# Fitting a nanobody to the strands and loops of a MaoC-like protein

A protein surface that mixes charged and greasy side chains poses a chemical problem: a binder must cover the hydrocarbon without stranding a charge away from water. Such a patch of strands and loops was the site here, on a MaoC-like domain-containing protein from Alphaproteobacteria.

Target sequence, possibly a single domain: MQYSKMFFEDFKIGLVLKTESKKITKKEIISFAKNYDPQDFHIDEKKAKNGPFGTLVSSGFMTLGVSFTQFFETGVVKDTSMGAWGIDELRWTYPVYPDDELKSEVKVLEKKLSSKNPNKGTVRTLNTVTNQNNKVVMTWIANFLIKTKN

Starting nanobody: QVQLVESGGGLAKPGGSLRLSCVATGTILGIYSMGWYRQAPGKDRELVAEIFRTGLIIYADSVKGRFTISRDDAKNAVYLQMSDLKSEDTAVYYCNIMAWIPEGPPPSLQKYWGQGTRVTVSS

Predicted structure:
Amino acid sequence: MQYSKMFFEDFKIGLVLKTESKKITKKEIISFAKNYDPQDFHIDEKKAKNGPFGTLVSSGFMTLGVSFTQFFETGVVKDTSMGAWGIDELRWTYPVYPDDELKSEVKVLEKKLSSKNPNKGTVRTLNTVTNQNNKVVMTWIANFLIKTKN
Amino acid sequence: QVQLVESGGGLAKPGGSLRLSCVATGTILGIYSMGWYRQAPGKDRELVAEIFRTGLIIYADSVKGRFTISRDDAKNAVYLQMSDLKSEDTAVYYCNIMAWIPEGPPPSLQKYWGQGTRVTVSS
């Protein structure tokens, strides 16, 4: 589905946006983990076999970055984002393996205009990430700051 | 194994009322949210209402003020009271839950769907 740019007012409560799918490669998993989560079960396939997951798995922090990127790439906030002030209830609910294909659904839960600055507001979204088997691998709640139309 | 059983659909006249029920069965450690989606012929499935374990309730703009969602935690049930029904409310209504299940330690949070119940609003 093709989406247009959205200002604060355009985010209707209950709206669900769907992203494109992304394949997660072993190379990406290892590269990310070497820099940002250098645990053996994210870097070394042989050591991962004796680790808590029994195989190489993606860092949850990489999955978070992928999910945000998927939302950003919808284009809806490209020119309207003013950042975010936090994440609530981030949960990694199932392992992500090499060659998994992930997609996100972004659901608008709440929105609140800034009391001090009417040119922006917070849009709270529940982000649900699923793999190619429709298994939920991660959920997170974003608190995005979005420009108003004014 | 979690299963959702929906009931309460059927025929209504404009301005009428229906009450949908959905009961979740199986091994459930806790429920994060319960809700209703609908799909009219030729349209995408859309959220109607959802109630979260925190007490947050969200409604689609098209049903706000006319539909009321509620839950019964003892029965793992969610209800949708539909009032002032309109022809535009004609759709298959699907129950949806997000629930914690005993799938490894720690418990997994997963989504489940009912098979749907048809609501038809016609004069």
């Amino acid at each position: 589905m093709q989406y247009s740019k959205m200002f604060f007012e355009d985010f209707k409560i209950g709206l669900v946006l769907k992203t494109e799918s992304k394949k997660i490669t072993k190379k990406e998993i290892i590269s990310f983990a070497k820099n940002y989560d250098p645990q053996d079960f994210h870097i070394d396939e042989k050591k991962a076999k004796n680790g808590p997951f029994g195989t190489l798995v993606s860092s949850g922090f990489m999955t978070l970055g992928v999910s945000f990127t998927q939302f950003f790439e919808t284009g809806v906030v490209k020119d309207t984002s003013m950042g975010a002030w936090g994440i609530d209830e981030l949960r990694w609910t199932y392992p992500v393996y090499p060659d998994d294909e992930l997609k996100s659904e972004v659901k608008v839960l709440e929105k609140k205009l800034s009391s001090k600055n009417p040119n922006k507001g917070t849009v709270r979204t529940l982000n649900t990430v699923t793999n190619q088997n429709n298994k939920v691998v991660m959920t997170w709640i974003a608190n995005f700051l979005i420009k108003t139309k004014n | 194994q979690v299963q959702l059983v929906e009931s309460g659909g059927g025929l209504a006249k404009p301005g009428g009322s229906l009450r949908l029920s959905c009961v979740a069965t199986g091994t459930i450690l806790g429920i994060y949210s319960m809700g209703w989606y609908r799909q009219a012929p030729g349209k995408d499935r859309e959220l109607v209402a959802e109630i979260f374990r925190t007490g947050l309730i969200i409604y689609a703009d098209s049903v706000k003020g006319r539909f009321t969602i509620s839950r019964d935690d003892a029965k793992n049930a969610v209800y949708l009271q539909m009032s002032d029904l309109k022809s535009e409310d004609t759709a298959v209504y699907y129950c949806n839950i997000m629930a914690w299940i005993p799938e490894g330690p720690p418990p997994s949070l997963q989504k489940y769907w009912g098979q749907g119940t048809r609501v038809t609003v016609s004069s």

Every structure and change in binding came from computer prediction, with nothing measured at the bench. Numbering runs sequentially along each chain, without an antibody scheme. Each mutant was built on the running best and compared with it, and its swaps were kept only if it took the lead.

## CDR1 and the neighboring binder loops

The Y32->K, E103->D form of the binder was predicted to grip the target far less tightly. Y32 in CDR1 had hydrogen-bonded to target E89, and E103 in CDR3 had formed a salt bridge with target K135. The mutant could not be placed reliably, so the fate of those bonds was unknown.

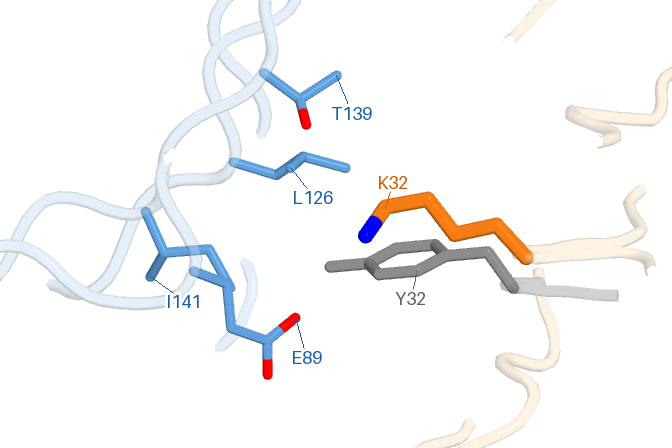
Y32->K near target E89, L126, T139 and I141, with the old side chain gray, the new one orange and target residues blue. These views use one predicted model apiece and draw its polar contacts as dashes; some don't hold up in repeat predictions, and the text doesn't count them.

The model suggested that Y32->F, with E50->F and L56->I in CDR2, left affinity far lower than before. No dependable complex emerged. The swaps removed the hydroxyl that bonded to target E89, took away the acid paired with target K107, and reshaped a side chain resting on target E110.

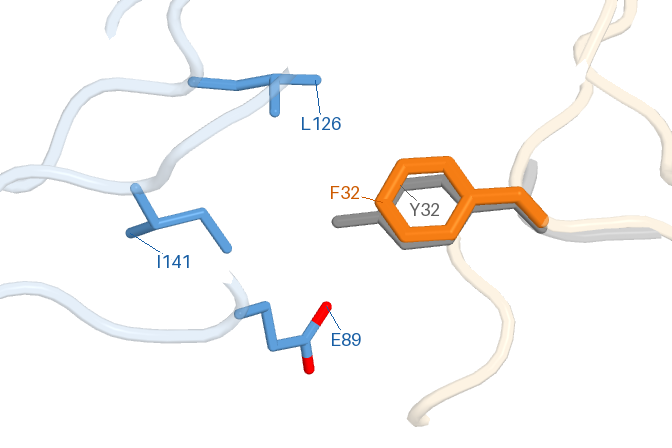
Y32->F near target E89, L126 and I141, with the mutant laid onto the earlier pose.

Here Y32->K, with P107->R in CDR3, raised predicted binding, and both were kept. K32 lay against target T139 instead of bonding to E89, while binder R107 grazed target T93, where proline had made no steady contact.

Other contacts shifted too. Binder F52 reached target L126, W100 moved from target R91 to T93, and S108 traded a hydrogen bond to the T93 backbone for contact with Y94. Binder R53 also no longer sat near target R91, which may have eased repulsion. Y32->K had now appeared in both a loser and a winner, so its companion swap mattered.

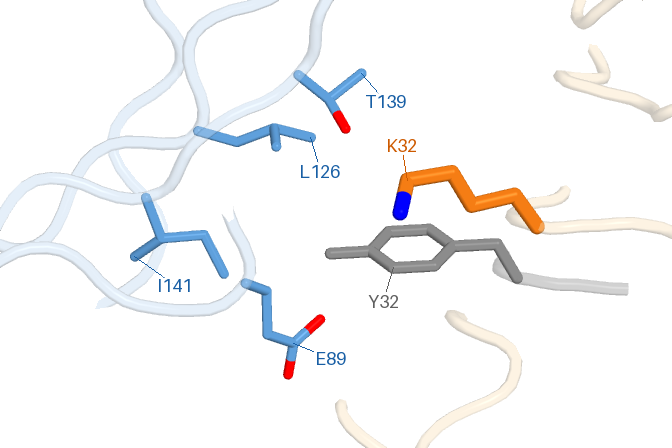
Y32->K near target E89, L126, T139 and I141.

## The target's strand face and the loops beside it

The variant with I58->K in CDR2 and Q110->Y in CDR3 looked, in the model, like a far worse binder than the running best. I58 had covered target I13, K107 and L109, while Q110 had only brushed target N134, K135 and V136. The new placement was uncertain, but a positive charge amid hydrocarbon and beside another lysine was a plausible liability.

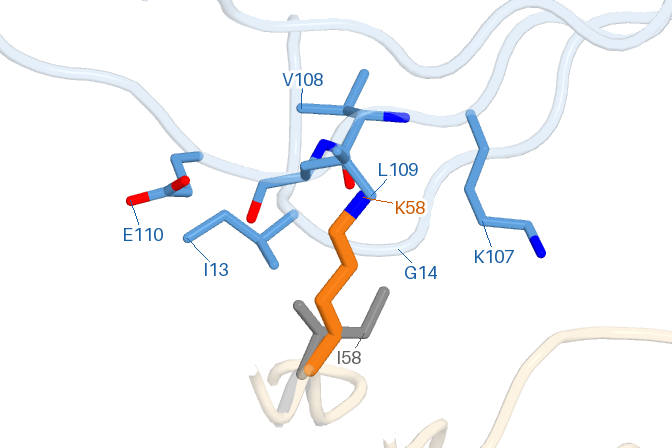
I58->K near target I13, K107 and L109, with the mutant laid onto the earlier pose.

With F52->L and T54->L in CDR2, plus R107->E, predicted recognition of the target was far poorer, and no trustworthy arrangement appeared. F52 had spanned target L109 and L126, whereas T54 and R107 had merely skimmed target E89 and T93. A smaller leucine may have covered the target's leucines less well.

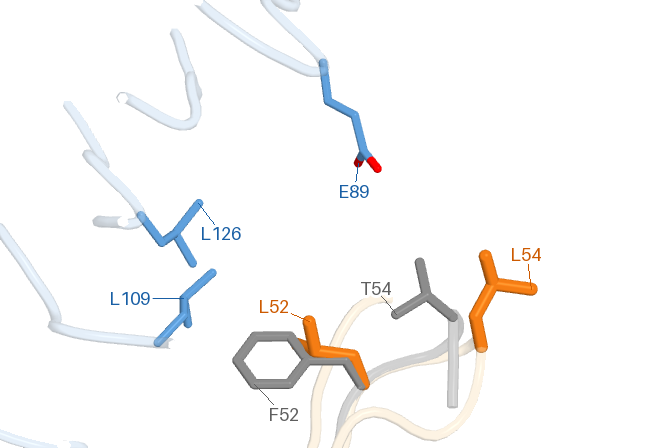
T54->L and F52->L near target E89, L109 and L126, with the mutant laid onto the earlier pose.

I101->V and P106->L, both in CDR3, likely favored complex formation according to the model, and both were kept. Neither position touched the target steadily before or after, so contacts did not explain the gain. Replacing proline frees the backbone, which may have helped the loop settle.

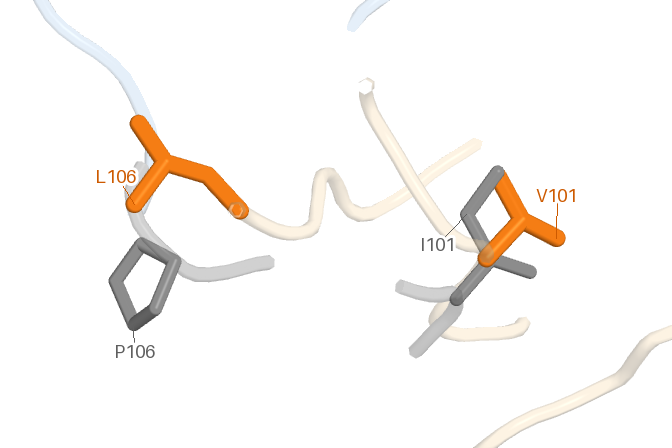
I101->V and P106->L, with no target residue close enough to be drawn.

The K32->M, E50->Q form was predicted to hold the target far less tightly and found no convincing position on it. K32 had leaned on target T139, and E50 had paired with target K107. Both swaps roughly preserved size while removing charge, suggesting that shape alone was not enough at one or both positions.

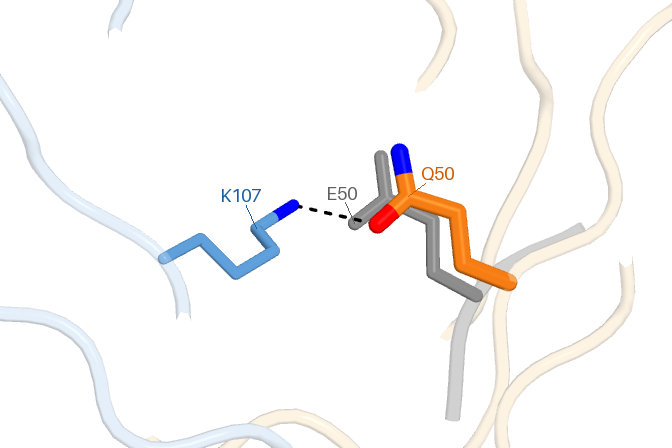
E50->Q near target K107.

The model suggested that F52->W and Y59->I in CDR2, with M98->S in CDR3, left affinity far lower. Y59 and M98 had only grazed target I13 and T128, so F52 had the most contact to lose. Tryptophan may have been a poor fit against target L109 and L126, although the modelled complex was too uncertain to tell.

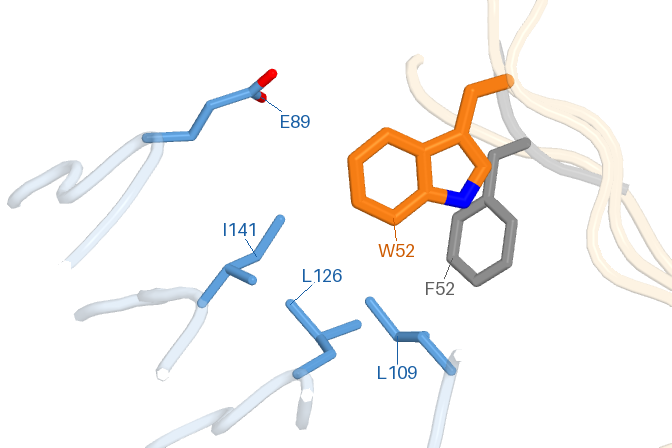
F52->W near target E89, L109, L126 and I141.

Here F52->L, Y59->L and binder L109->N in CDR3 sharply lowered predicted binding, leaving the orientation unresolved. Binder L109 had rested against target V136 and shared a backbone hydrogen bond with it. Asparagine could keep that bond in principle but offered little greasy surface. The mutant also gave up the ring over the target's leucines and the one near target I13.

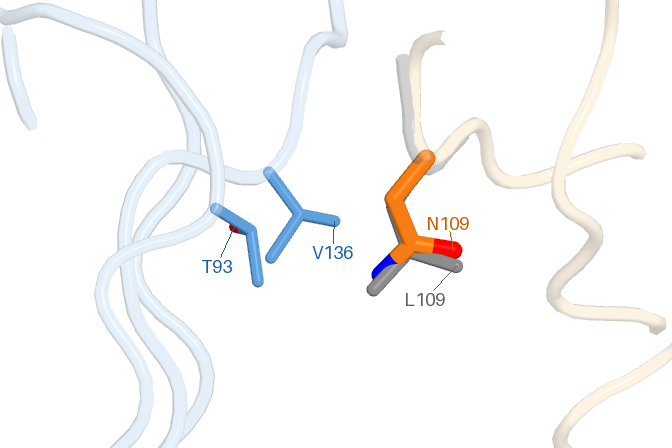
Binder L109->N near target T93 and V136, with the mutant laid onto the earlier pose.

The K32->S, E50->Y variant looked like a far worse binder in the prediction, which gave no reliable complex. Serine offered less surface to target T139, and a bulky, neutral tyrosine could not reproduce the salt bridge to target K107.

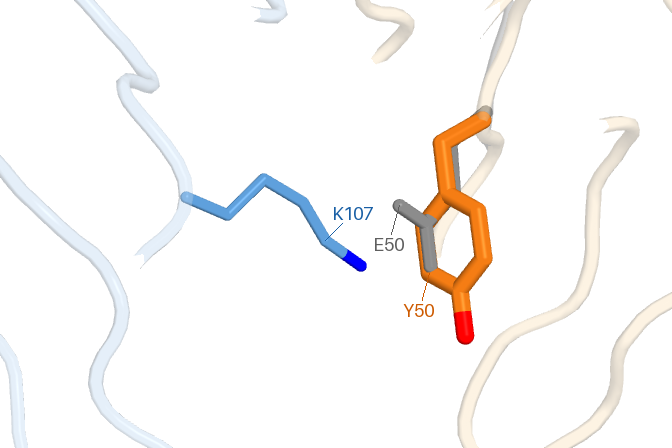
E50->Y near target K107.

In the K32->R, L109->V variant, modelled recognition was far poorer. Yet R32 kept contact with target T139 and added a hydrogen bond to it. V109 retained both the side-chain and backbone contacts with target V136 and also reached T93. Binder S108 lost touch with target K135, but that hardly explained so large a drop.

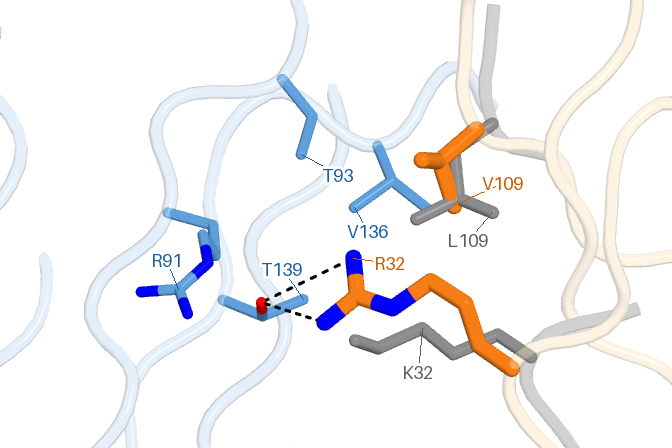
L109->V and K32->R near target R91, T93, V136 and T139.

## Around target Y94, K107 and K135

P102->R, E103->D and S108->A, all in CDR3, likely favored complex formation in the model, and all were kept. The shorter D103 preserved the salt bridge with target K135 and added a hydrogen bond to target Y94. A108 lay against both residues, as serine had, and position 102 still made no steady contact. Binder L106 now settled against target Y94 and P95.

A snugger fit around Y94 may explain the gain, though no swap was isolated. E103->D had also been in the first mutant, so its value may depend on the surrounding loop.

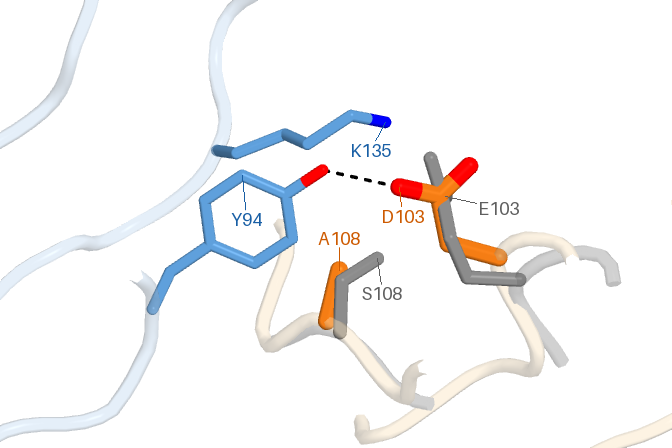
E103->D and S108->A near target Y94 and K135.

The form with E50->Y and, in CDR3, W100->Q was predicted to grip far less tightly and could not be positioned with confidence. It lost the charge partner of target K107 and the broad ring that had covered target T93. Every mutant lacking E50 had fared badly, which pointed to the salt bridge without proving its role.

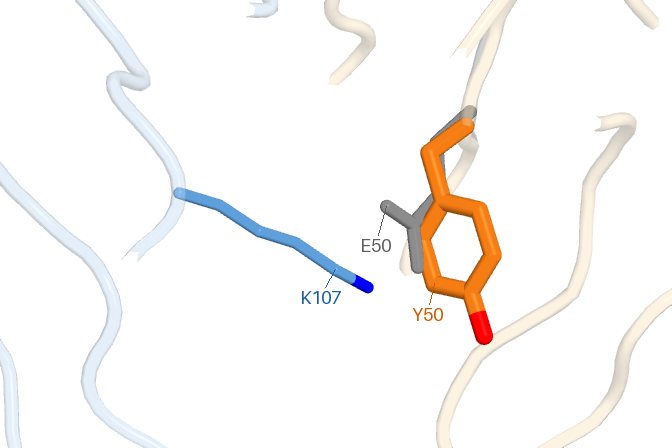
E50->Y near target K107.

The model suggested that F52->N, D103->E and R107->L left affinity far lower, with no clear binding mode. Small, polar asparagine seemed ill suited to target L109 and L126. The longer glutamate may also have disturbed the bonds to target Y94 and K135, whereas R107 had only skimmed target T93 and Y94.

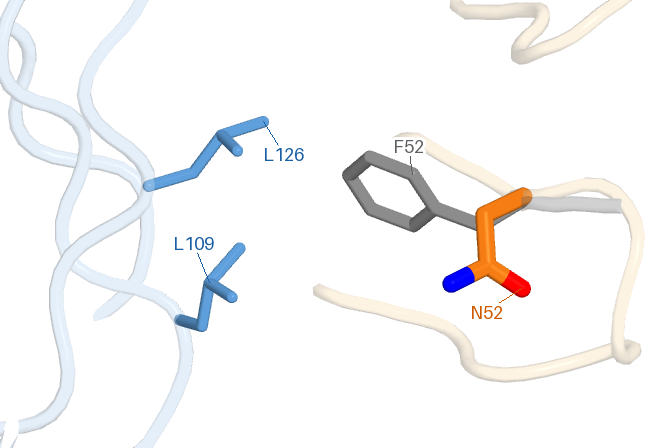
F52->N near target L109 and L126, with the mutant laid onto the earlier pose.

## The target's leucines and nearby charges

Here K32->F and L56->K greatly lowered predicted binding. F32 lay on target L126 rather than T139, and binder M98 came to rest on target T128. K56 formed a salt bridge with target E110, replacing leucine's snug contact with target L109 and E110. An ion pair competes with water and may not have repaid that loss, though the swap at 32 could equally have been responsible.

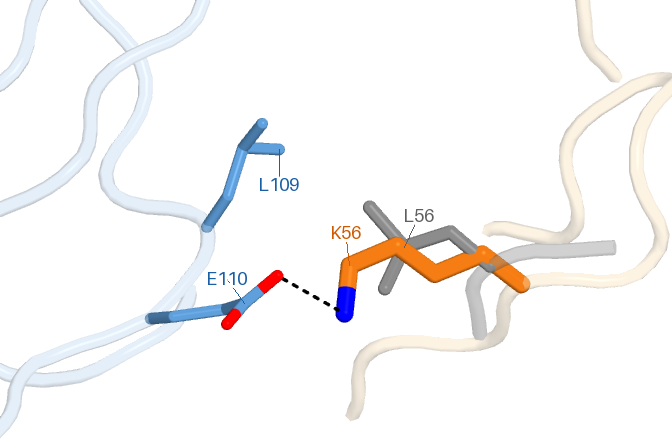
L56->K near target L109 and E110.

The F52->Y, D103->L, R107->F variant looked, in the model, like a far worse binder than the running best. Y52 still covered target L109 and L126 and added a hydrogen bond to target K107, while F107 brushed target T93. L103 touched target K135 but lost the salt bridge and the bond to Y94, and A108 slipped off K135. Losing the acid was a plausible cause.

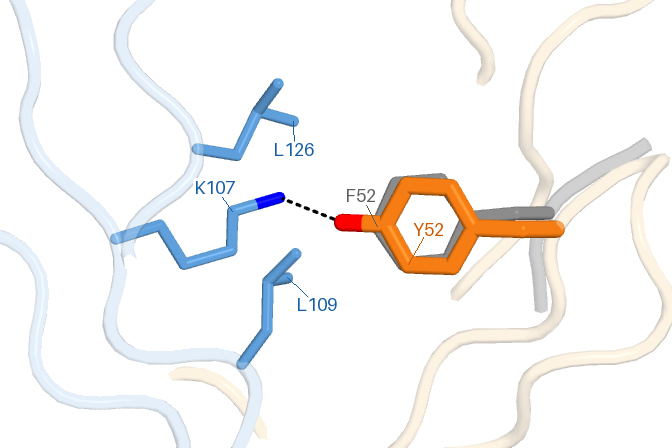
F52->Y near target K107, L109 and L126.

With F52->H and, in CDR3, K111->N, predicted recognition was poorer. The smaller, more polar histidine only grazed target L109 and L126. N111 made no steady contact, whereas lysine had formed a salt bridge with target E105. Either loss could have contributed.

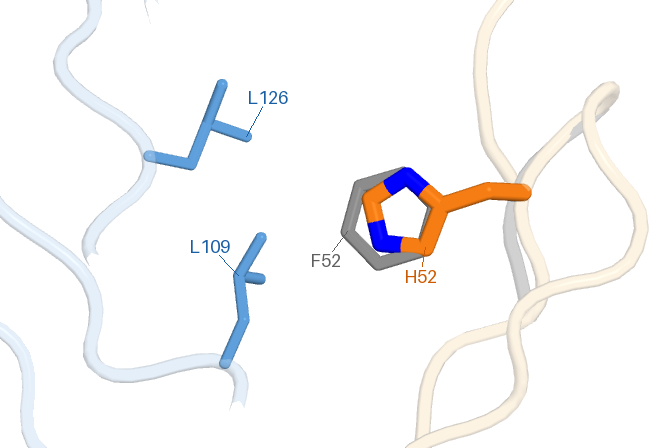
F52->H near target L109 and L126.

## The complete interface

The best design overall carried Y32->K, I101->V, P102->R, E103->D, P106->L, P107->R and S108->A. It was predicted to bind far better than the start, with moderate confidence in its interface.

Final nanobody: QVQLVESGGGLAKPGGSLRLSCVATGTILGIKSMGWYRQAPGKDRELVAEIFRTGLIIYADSVKGRFTISRDDAKNAVYLQMSDLKSEDTAVYYCNIMAWVRDGPLRALQKYWGQGTRVTVSS

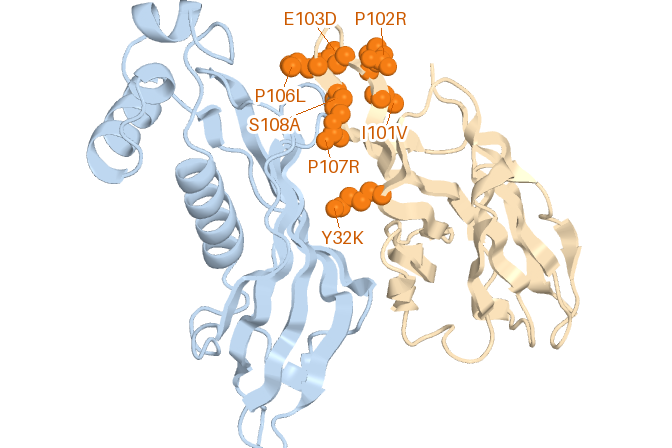
The whole final complex, with the target pale blue, the binder pale orange and side chains that differ from the start as orange spheres.

Because swaps always came in groups, the lessons for single positions remain inferences. On the target's strands and the adjoining I13, the predictions favor hydrophobic cover from binder F52, L56 and I58, with phenylalanine spanning target L109 and L126. They also favor opposite charges: binder E50 for target K107, and binder K111 for target E105. Framework Y37 and L47, never varied, met target K107 and G14.

Toward the target's loops, they favor an acid at binder 103 for K135, with aspartate also bonding to Y94. Nonpolar W100, L106 and A108 covered the stretch from target T93 to P95, binder L109 held target V136, and Q110 bonded to target K135. Beside target T139, no mutant that replaced binder K32 improved on it.

The predictions argue against neutralizing binder 50, 103 or 111, replacing F52, or putting lysine at 56 or 58. They also caution against trusting a new hydrogen bond or salt bridge on sight, since several mutants gained one and were still predicted to bind far worse.